# Antibody replacements against a small phage LZ1 protein

This site mixes exposed aromatic rings with many acidic side chains, so a binder must cover greasy surface without leaving buried charges unpaired. The target is the uncharacterized 8.8 kDa protein from the frd-Gp32 intergenic region of Enterobacteria phage LZ1.

Target sequence: MAKVDIDIVDFEYIEEIIRNRYPELSITSVQDSKFWSIQIVVEGPLEDLTRFMANEYCDGMDSEDAEFYMGLIEQ

Starting antibody Fv: VH: QVQLVQSGAEVKKPGASVKVSCKGSGYTFTDYDMHWVRQAPGQRLEWIGEIDPADGYTKYNQKFKGRVTLTVDISASTAYMELSSLRSEDTAVYYCARLVEYEETPFFDIWGQGTLVTVSS VL: DVVMTQSPLSLPVTPGEPASISCRSSQSKNKFMGPSIYNWYLQKPGQSPQLLIYGVSNRASGVPDRFSGSGSGTDFTLKISRVEAEDVGVYYCMQIKPRRATFGQGTKVEIK

Backbone model:
């Protein structure tokens, strides 16, 4: 089991993506961020979490940013 | 006046650890996140991590994961950064900086004076 | 790719003349995190950084109105309408977003 702690702005959008495309992942924590966003924790199998981060969360990022956020995955 | 005062310069050998302090005064210490930033000679500023003094929650730049620990002592209004397994490339000036949010925009409004850490064999 | 790129890296100026520093972000938006925030800092010789501009264009308290910021998307500019001797130092743009603050390389402004 792996997890990632990330910030998002549209909870319903990310929940729908996870429910529809990543059924082995679950959102295990939701709280307000001190910035303009919502902090969530997503947990599940490493392979699925890696795909979610690479293909959804980091989509459109340059390589340096993507590497940073991919590094937030904890096993 | 609002200010952040850091501990004095340190000289360390590779493999050692350093703990830098940052005392805040003139404000409610627990109301603002504390961030740490370093600047190696001739290099850009580099973000290390942040700590929420109210609950001790930390977030780290993954470059330093496993080597850096941020803590606070609320009663002393002091934040600490400890960096372990020092290498020569860790030679830098280390700054603490207070994050504020104004009109929904975050920025570092007050910085400590900096602490030079020199790592040499 | 470097996330934040400044130009020029060295800017010798004559007092009284204008100066302009540009900053480019490699990416402006991510629909999951929302927009990034862009700030400008000045590090005078021997001092720690100090805030000049927050949120692209807002002058910090006490910053003279000869300093202005502008920009949108991935391109941001700091302008000094008339450089004074006290304005020497290294100017940094900074992008801040959740869990990540990234500084440009810095632009050293000095009197020629």
């Amino acid at each position: 089991m792996a997890k990632v702690d990330i910030d998002i702005v549209d909870f319903e959008y990310i929940e729908e993506i996870i429910r529809n495309r990543y059924p082995e992942l679950s959102i295990t924590s939701v709280q307000d961020s001190k910035f303009w966003s919502i902090q969530i924790v997503v947990e599940g199998p490493l392979e699925d979490l890696t795909r979610f981060m690479a293909n959804e969360y980091c989509d459109g990022m340059d390589s340096e940013d993507a590497e940073f956020y991919m590094g937030l995955i904890e096993q | 006046q609002v200010q952040l005062v850091q501990s004095g310069a340190e000289v360390k050998k590779p493999g050692a650890s350093v703990k830098v302090s940052c005392k805040g005064s003139g404000y409610t210490f627990t109301d603002y996140d504390m961030h740490w930033v370093r600047q190696a000679p001739g290099q850009r500023l580099e973000w290390i991590g942040e700590i929420d003094p109210a609950d001790g929650y930390t977030k780290y730049n993954q470059k330093f994961k496993g080597r850096v620990t941020l803590t606070v002592d609320i009663s002393a209004s002091t934040a600490y950064m400890e960096l372990s397994s020092l290498r020569s490339e860790d030679t830098a000036v280390y700054y603490c900086a207070r994050l504020v949010e104004y009109e929904e925009t975050p920025f570092f409004d007050i910085w400590g004076q900096g602490t030079l850490v020199t790592v040499s064999s | 790719d470097v996330v934040m790129t400044q130009s020029p890296l060295s800017l010798p100026v004559t007092p009284g003349e204008p100066a302009s520093i540009s900053c480019r972000s490699s990416q402006s938006k991510n629909k999951f995190m929302g927009p990034s925030i862009y700030n400008w800092y000045l590090q005078k010789p021997g001092q720690s950084p100090q805030l000049l501009i927050y949120g692209v264009s807002n002058r910090a308290s006490g910053v003279p109105d000869r300093f202005s910021g502008s920009g949108s998307g991935t391109d941001f500019t700091l302008k000094i309408s008339r450089v004074e001797a006290e304005d020497v130092g290294v100017y940094y743009c900074m992008q801040i977003k959740p869990r990540r603050a990234t500084f440009g390389q810095g632009t050293k402004v000095e009197i020629k």

All structures and binding outcomes here were predicted by computer, not measured. Numbering is sequential along each chain, and numbered residues without a chain label belong to the target. Each variant was compared with the parent sequence, the best design up to that point.

## Heavy-chain proline 106 to isoleucine; light-chain phenylalanine 32 to leucine and isoleucine 96 to alanine

The CDR-H3 proline lay against Phe35 and Trp36, and the CDR-L1 phenylalanine among Tyr13, Ile14, Ile17, Glu56 and Tyr57. Light-chain Ile96 had no lasting contact.

Together, the replacements were expected to help slightly, and this variant became the parent sequence. The new isoleucine kept only Phe35, the leucine gave up Ile14 and Ile17, and the alanine stayed off the target. These reduced contacts did not explain the gain.

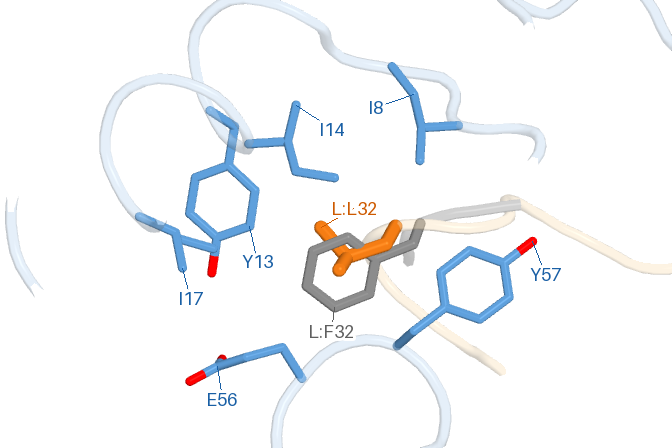
Light-chain phenylalanine 32 (gray) to leucine (orange), with target residues in blue, including Tyr13, Ile14 and Tyr57. Only one of the repeated predictions is pictured each time, with dashes for its possible hydrogen bonds; the text goes by what most predictions agree on, which may be fewer bonds.

## Heavy-chain aspartate 33 to glutamate and glutamate 104 to tyrosine; light-chain asparagine 30 to valine

The aspartate formed a salt bridge with Lys34, the glutamate touched Trp36, and the asparagine hydrogen-bonded to the backbone of Tyr57 and Asp59.

Predicted binding hardly moved, so the parent sequence stayed. Both heavy-chain positions kept their partners, while valine traded the hydrogen bonds for packing against Met61, perhaps an even exchange.

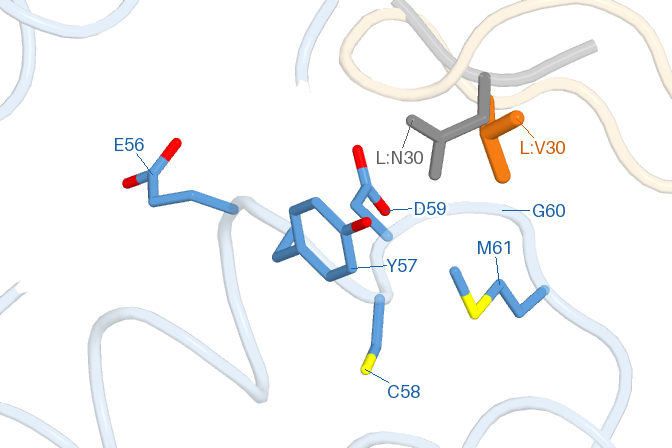
Light-chain asparagine 30 to valine, near Tyr57, Asp59 and Met61.

## Heavy-chain aspartate 52 to tyrosine and isoleucine 106 to lysine

The CDR-H2 aspartate paired with Lys34, and the isoleucine rested on Phe35.

The pair was expected neither to help nor to hurt, and was dropped. Tyrosine found no stable partner, and lysine only grazed Phe35 and Trp36. Heavy-chain Asp33 also lost its bridge to Lys34, suggesting that these ion pairs were dispensable or offset by new contacts elsewhere.

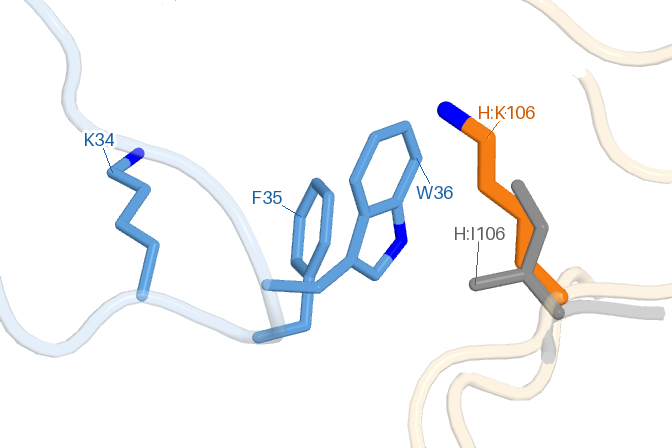
Heavy-chain isoleucine 106 to lysine, beside Lys34, Phe35 and Trp36.

## Light-chain lysine 97 to isoleucine and proline 98 to glycine

In CDR-L3, the lysine bridged to Asp65 and leaned on Tyr69. The proline touched Asp7 and bonded to Tyr69 through its backbone.

This variant was expected to be a far weaker binder and could not be placed reliably on the target. Losing a charge pair while loosening the loop may have been responsible.

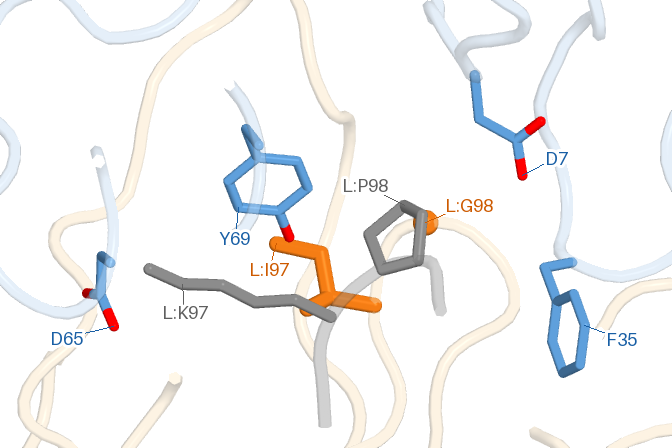
Light-chain lysine 97 to isoleucine and proline 98 to glycine, with Asp7, Asp65 and Tyr69.

## Heavy-chain glutamate 101 to aspartate; light-chain proline 98 to serine

The CDR-H3 glutamate lay against Lys34 and Trp36, while the proline contacted Asp7 and Tyr69.

Expected binding stayed level, and neither replacement was kept. Aspartate hydrogen-bonded to Trp36. Serine preserved the proline's contacts and added a hydrogen bond to Asp7, so the ring itself appeared unnecessary.

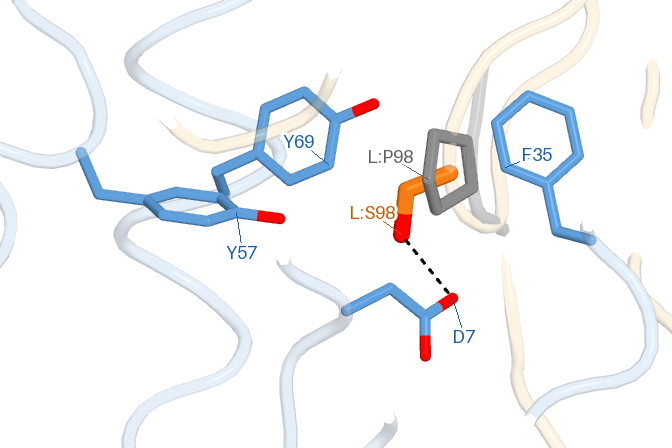
Light-chain proline 98 to serine, near Asp7, Phe35 and Tyr69.

## Heavy-chain tyrosine 57 to lysine

This CDR-H2 tyrosine hydrogen-bonded to Asp5 and Gln39.

The replacement was expected to make little difference and was not retained. Lysine formed a salt bridge with Asp5, but the Gln39 bond and several heavy-chain contacts with Lys34 disappeared, plausibly cancelling the benefit.

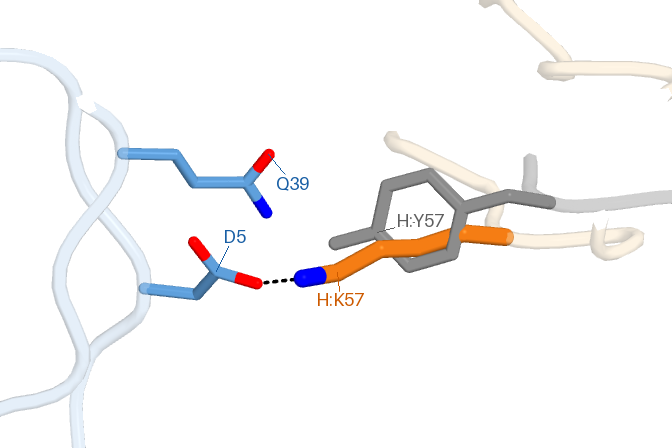
Heavy-chain tyrosine 57 to lysine, with Asp5 and Gln39.

## Heavy-chain glutamate 101 to leucine; light-chain leucine 32 to phenylalanine and arginine 99 to histidine

The glutamate touched Lys34 and Trp36, and light-chain Leu32 met Tyr13, Glu56 and Tyr57. The CDR-L3 arginine paired with Asp5 and reached Phe68 and Leu72.

The variant was expected to bind about as well as the parent sequence, which stood. The new leucine covered Phe35 and Trp36, phenylalanine regained Ile14 and Ile17, and histidine touched only Phe35. Added nonpolar packing may have balanced the lost salt bridge.

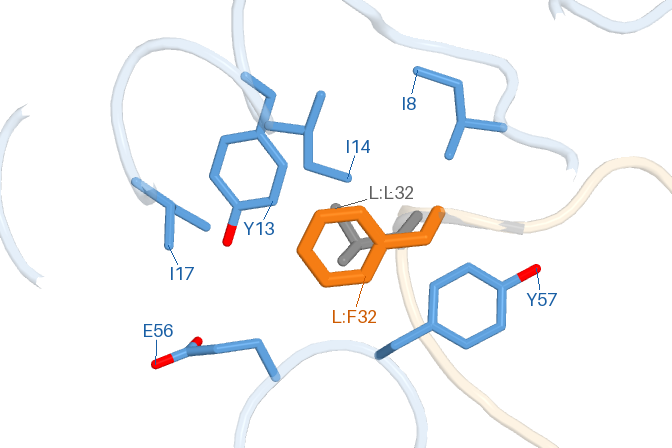
Light-chain leucine 32 to phenylalanine, among Tyr13, Ile14, Ile17 and Tyr57.

## Heavy-chain aspartate 33 to tryptophan; light-chain leucine 32 to histidine and glycine 34 to tyrosine

The aspartate paired with Lys34. The leucine sat by Tyr13 and Tyr57 and shared a backbone hydrogen bond with Val9, which the glycine merely brushed.

These replacements were expected to hurt. Tryptophan packed against Lys34 and Phe35 without a salt bridge, histidine bonded to Asp10 instead of Val9, and tyrosine reached Tyr57 and Met61. CDR-L1 seemed to have shifted, though no single replacement could be blamed.

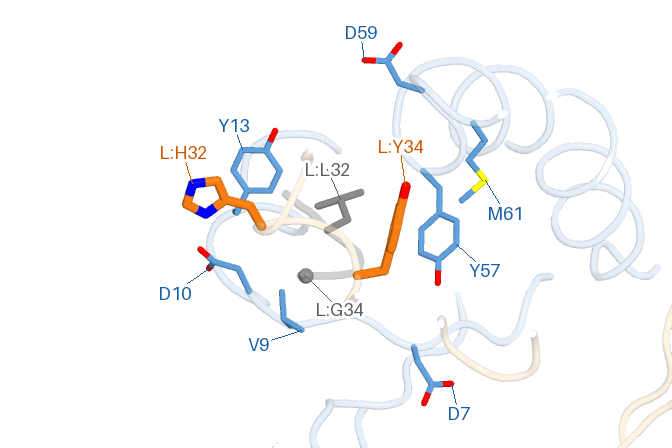
Light-chain leucine 32 to histidine and glycine 34 to tyrosine near Val9, Asp10 and Tyr57, with the old binder overlaid on the new pose.

## Heavy-chain glutamate 101 to arginine; light-chain glycine 34 to proline

The glutamate rested on Lys34 and Trp36, whereas the CDR-L1 glycine scarcely reached Val9.

A far stronger binder was expected, and both replacements were carried forward. Proline fitted against Asp7, Val9, Phe35 and Ser37. Arginine kept the old packing and bonded to the Lys34 backbone, despite that residue's like charge. The proline may have filled a gap and stiffened its loop, but the two contributions were not separated.

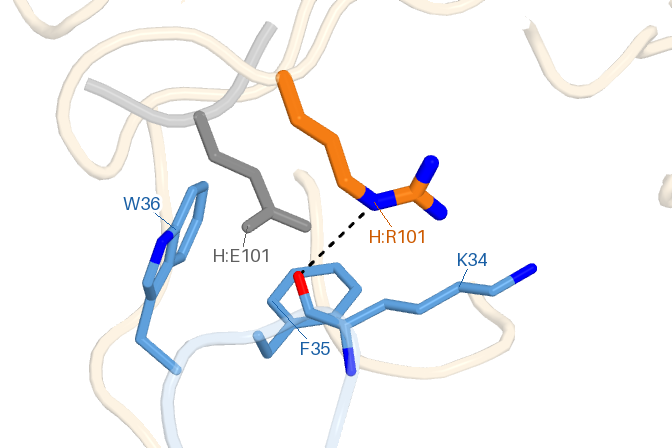
Heavy-chain glutamate 101 to arginine, beside Lys34, Phe35 and Trp36.

## Light-chain asparagine 30 to tryptophan and leucine 32 to tyrosine

The asparagine bonded to the Tyr57 and Asp59 backbone and touched Met61. The leucine now contacted Tyr13, Ile14 and Tyr57.

Enlarging both was expected to hurt. Tyrosine added Ile17 and Glu56, but tryptophan kept only Met61, and neighboring bonds to Gly60 vanished. The extra packing apparently could not repay the lost hydrogen bonds.

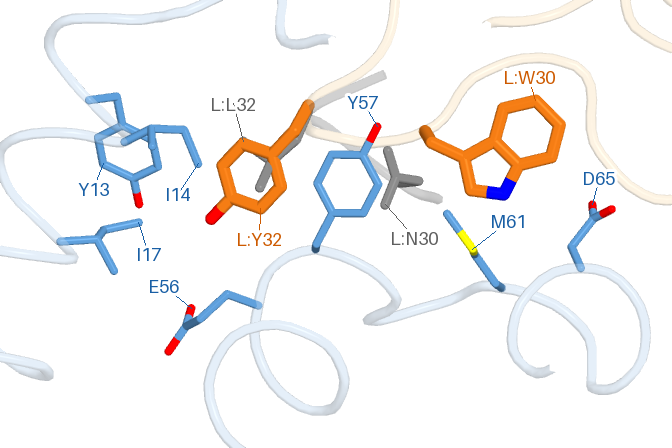
Light-chain asparagine 30 to tryptophan and leucine 32 to tyrosine, with Tyr13, Tyr57 and Met61.

## Light-chain asparagine 30 to serine

The same asparagine, lying against Met61 and bonded to the Tyr57 and Asp59 backbone, was replaced alone.

This variant was expected to be a stronger binder and became the parent sequence. Serine hydrogen-bonded to the backbone of Glu56 and Tyr57, while its own backbone paired with that of Asp59. A shorter polar side chain probably let the two main chains fit more closely.

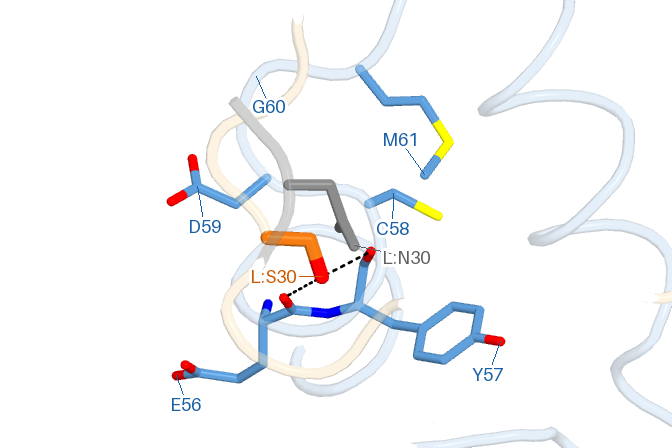
Light-chain asparagine 30 to serine, alongside Glu56, Tyr57 and Asp59.

## Light-chain leucine 32 to arginine and proline 98 to valine

The leucine was now surrounded by Ile8, Tyr13, Ile14, Phe52, Glu56 and Tyr57. The proline contacted Asp7, Phe35 and Tyr69.

The combination was expected to hurt greatly, and no dependable binding geometry emerged. Forcing a charge into a mostly hydrophobic pocket was a plausible cause, although the branched valine could also have distorted CDR-L3.

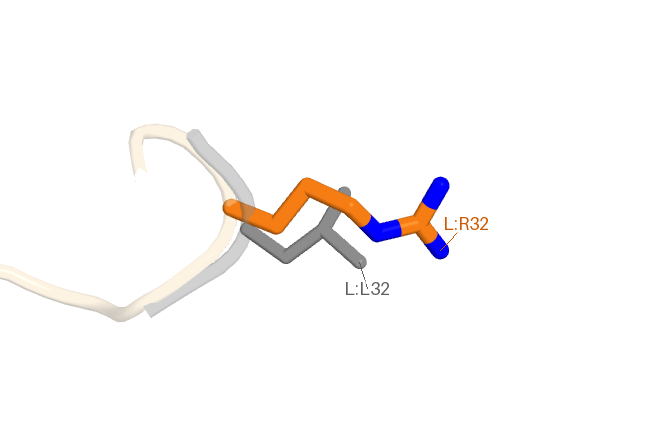
Light-chain leucine 32 to arginine, with the old binder overlaid on the new pose and no target residue near enough to draw.

## Heavy-chain lysine 59 to methionine; light-chain methionine 33 to leucine and arginine 100 to threonine

The lysine only skimmed Leu72, and light-chain Met33 lay on Tyr57 and Tyr69. The arginine bridged to Asp65 while lying along Phe68 and Tyr69.

The result was expected to be a much weaker binder. The new methionine grazed Gln39, and leucine kept both tyrosines and added Met61. Threonine retained only Phe68, making loss of the arginine the likeliest cause, though it was not tested alone.

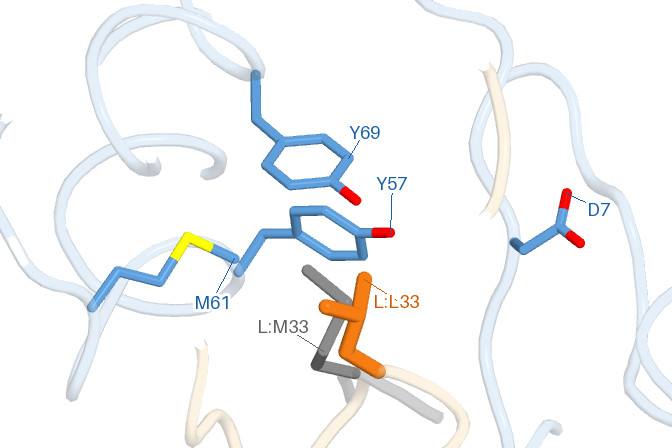
Light-chain methionine 33 to leucine, near Tyr57, Met61 and Tyr69.

## Light-chain lysine 29 to glutamine and proline 34 to methionine

The lysine ran along Asp59 and Gly60, pairing backbones with Asp59. The proline nestled among Asp7, Ile8, Val9, Phe35 and Ser37.

Replacing both was expected to hurt severely. Glutamine made only glancing contact, and methionine touched just Val9 and Trp36. CDR-L1 had probably lost its grip at two points.

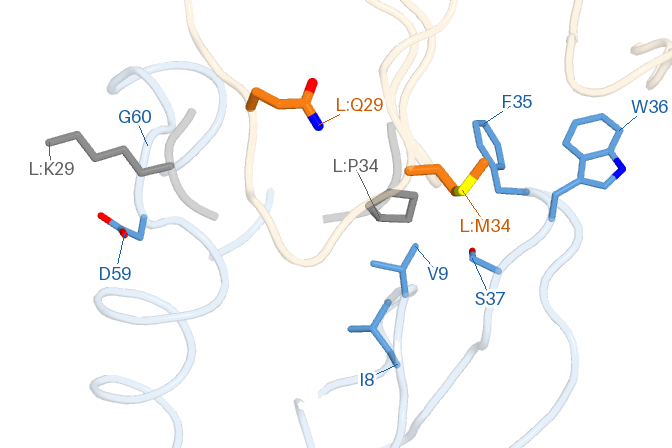
Light-chain lysine 29 to glutamine and proline 34 to methionine, with Val9, Phe35, Asp59 and Gly60.

## Heavy-chain aspartate 33 to tyrosine

This CDR-H1 aspartate formed a salt bridge with Lys34.

A weaker binder was expected. Tyrosine lay against Lys34, while heavy-chain Asp52 lost its bridge and heavy-chain Arg101 lost its backbone bond and Trp36 contact. Because both aspartate bridges had disappeared earlier without penalty, disturbance by the bulky ring may have mattered more than charge.

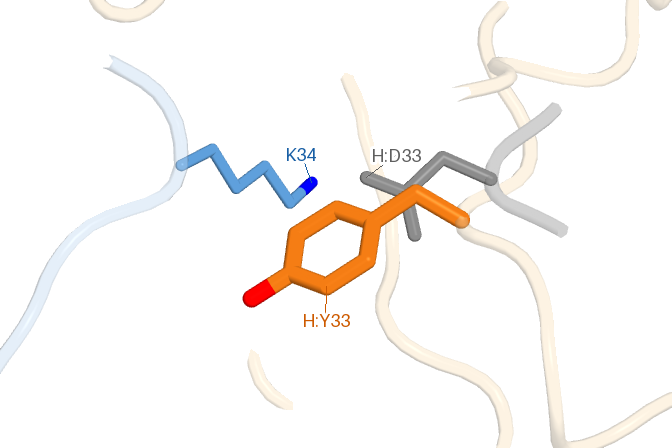
Heavy-chain aspartate 33 to tyrosine, beside Lys34.

## Heavy-chain aspartate 31 to glutamate; light-chain serine 30 to asparagine

The aspartate had no persistent partner, while the serine bonded to the backbone of Glu56, Tyr57 and Asp59.

These replacements were expected to hurt slightly. Glutamate also stayed off the target, and asparagine regained Met61 but lost the Glu56 bond and the backbone-to-backbone pairing, consistent with a better fit for serine.

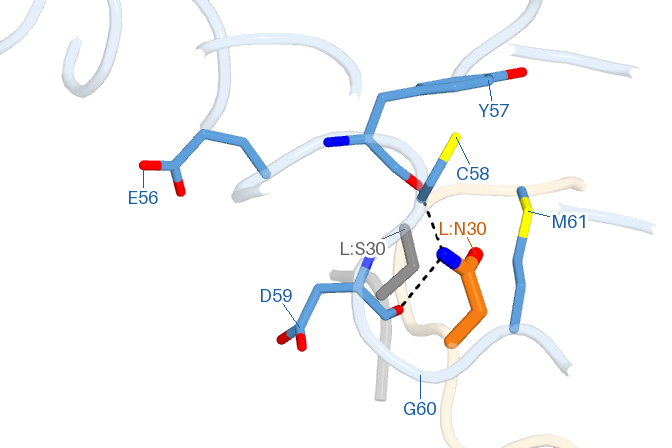
Light-chain serine 30 to asparagine, near Glu56, Asp59 and Met61.

## Light-chain arginine 99 to histidine

The arginine now bridged to both Asp5 and Asp7, bonded to the Asp5 backbone and touched Phe68.

On its own, this replacement was expected to hurt. Histidine hydrogen-bonded to Asp7 and touched Phe35 but formed no salt bridge. The acidic strand seemed to prefer a positive partner, a preference that accompanying replacements or the different parent sequence may have masked earlier.

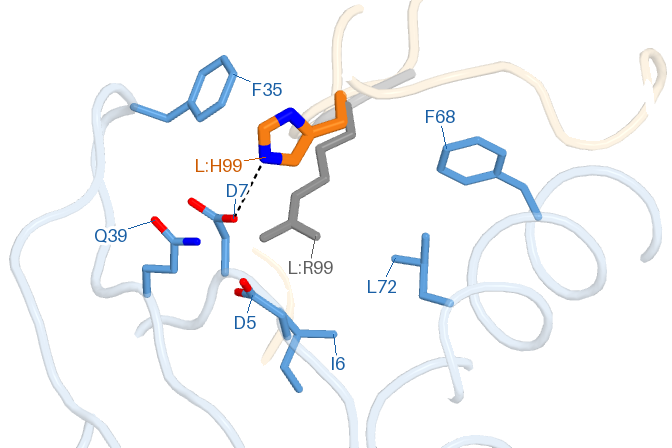
Light-chain arginine 99 to histidine, with Asp5, Asp7, Phe35 and Phe68.

## The final design and what the target favors

The best design was the variant that introduced light-chain Ser30, and it was expected to be a far stronger binder than the start. It also carried heavy-chain Arg101 and Ile106, and light-chain Leu32, Pro34 and Ala96.

Final sequence: VH: QVQLVQSGAEVKKPGASVKVSCKGSGYTFTDYDMHWVRQAPGQRLEWIGEIDPADGYTKYNQKFKGRVTLTVDISASTAYMELSSLRSEDTAVYYCARLVRYEETIFFDIWGQGTLVTVSS VL: DVVMTQSPLSLPVTPGEPASISCRSSQSKSKLMPPSIYNWYLQKPGQSPQLLIYGVSNRASGVPDRFSGSGSGTDFTLKISRVEAEDVGVYYCMQAKPRRATFGQGTKVEIK

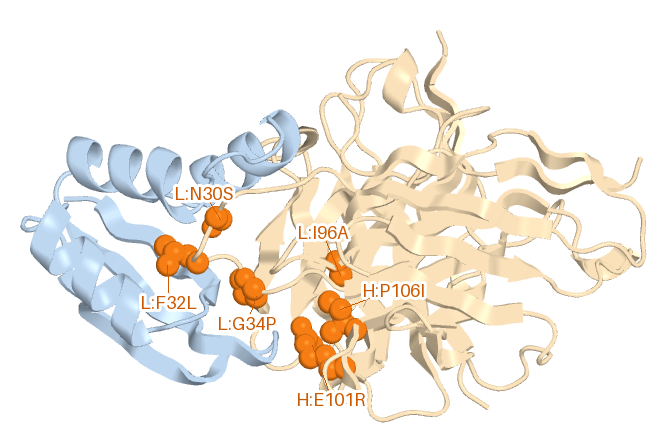
The final complex, with the target pale blue, the binder pale orange and side chains that differ from the start as orange spheres.

The predictions favored an interface carried mainly by the light chain. In CDR-L1, they favored a small hydrogen-bonding serine at position 30, leucine or phenylalanine in the hydrophobic pocket at 32, and proline at 34, whose gain came jointly with heavy-chain Arg101. In CDR-L3, they favored long positive side chains at 97, 99 and 100, facing the target's Asp5, Asp7 and Asp65, with proline or serine at 98. Of those charges, only light-chain Arg99 was tested alone.

Heavy-chain positions 52, 57, 104 and 106 appeared more tolerant. The predictions argued against aromatic bulk at heavy-chain position 33 and, from combined replacements only, against polar or charged side chains at light-chain position 32, large ones at light-chain positions 30 and 34, and removing the positive charges beside Asp65.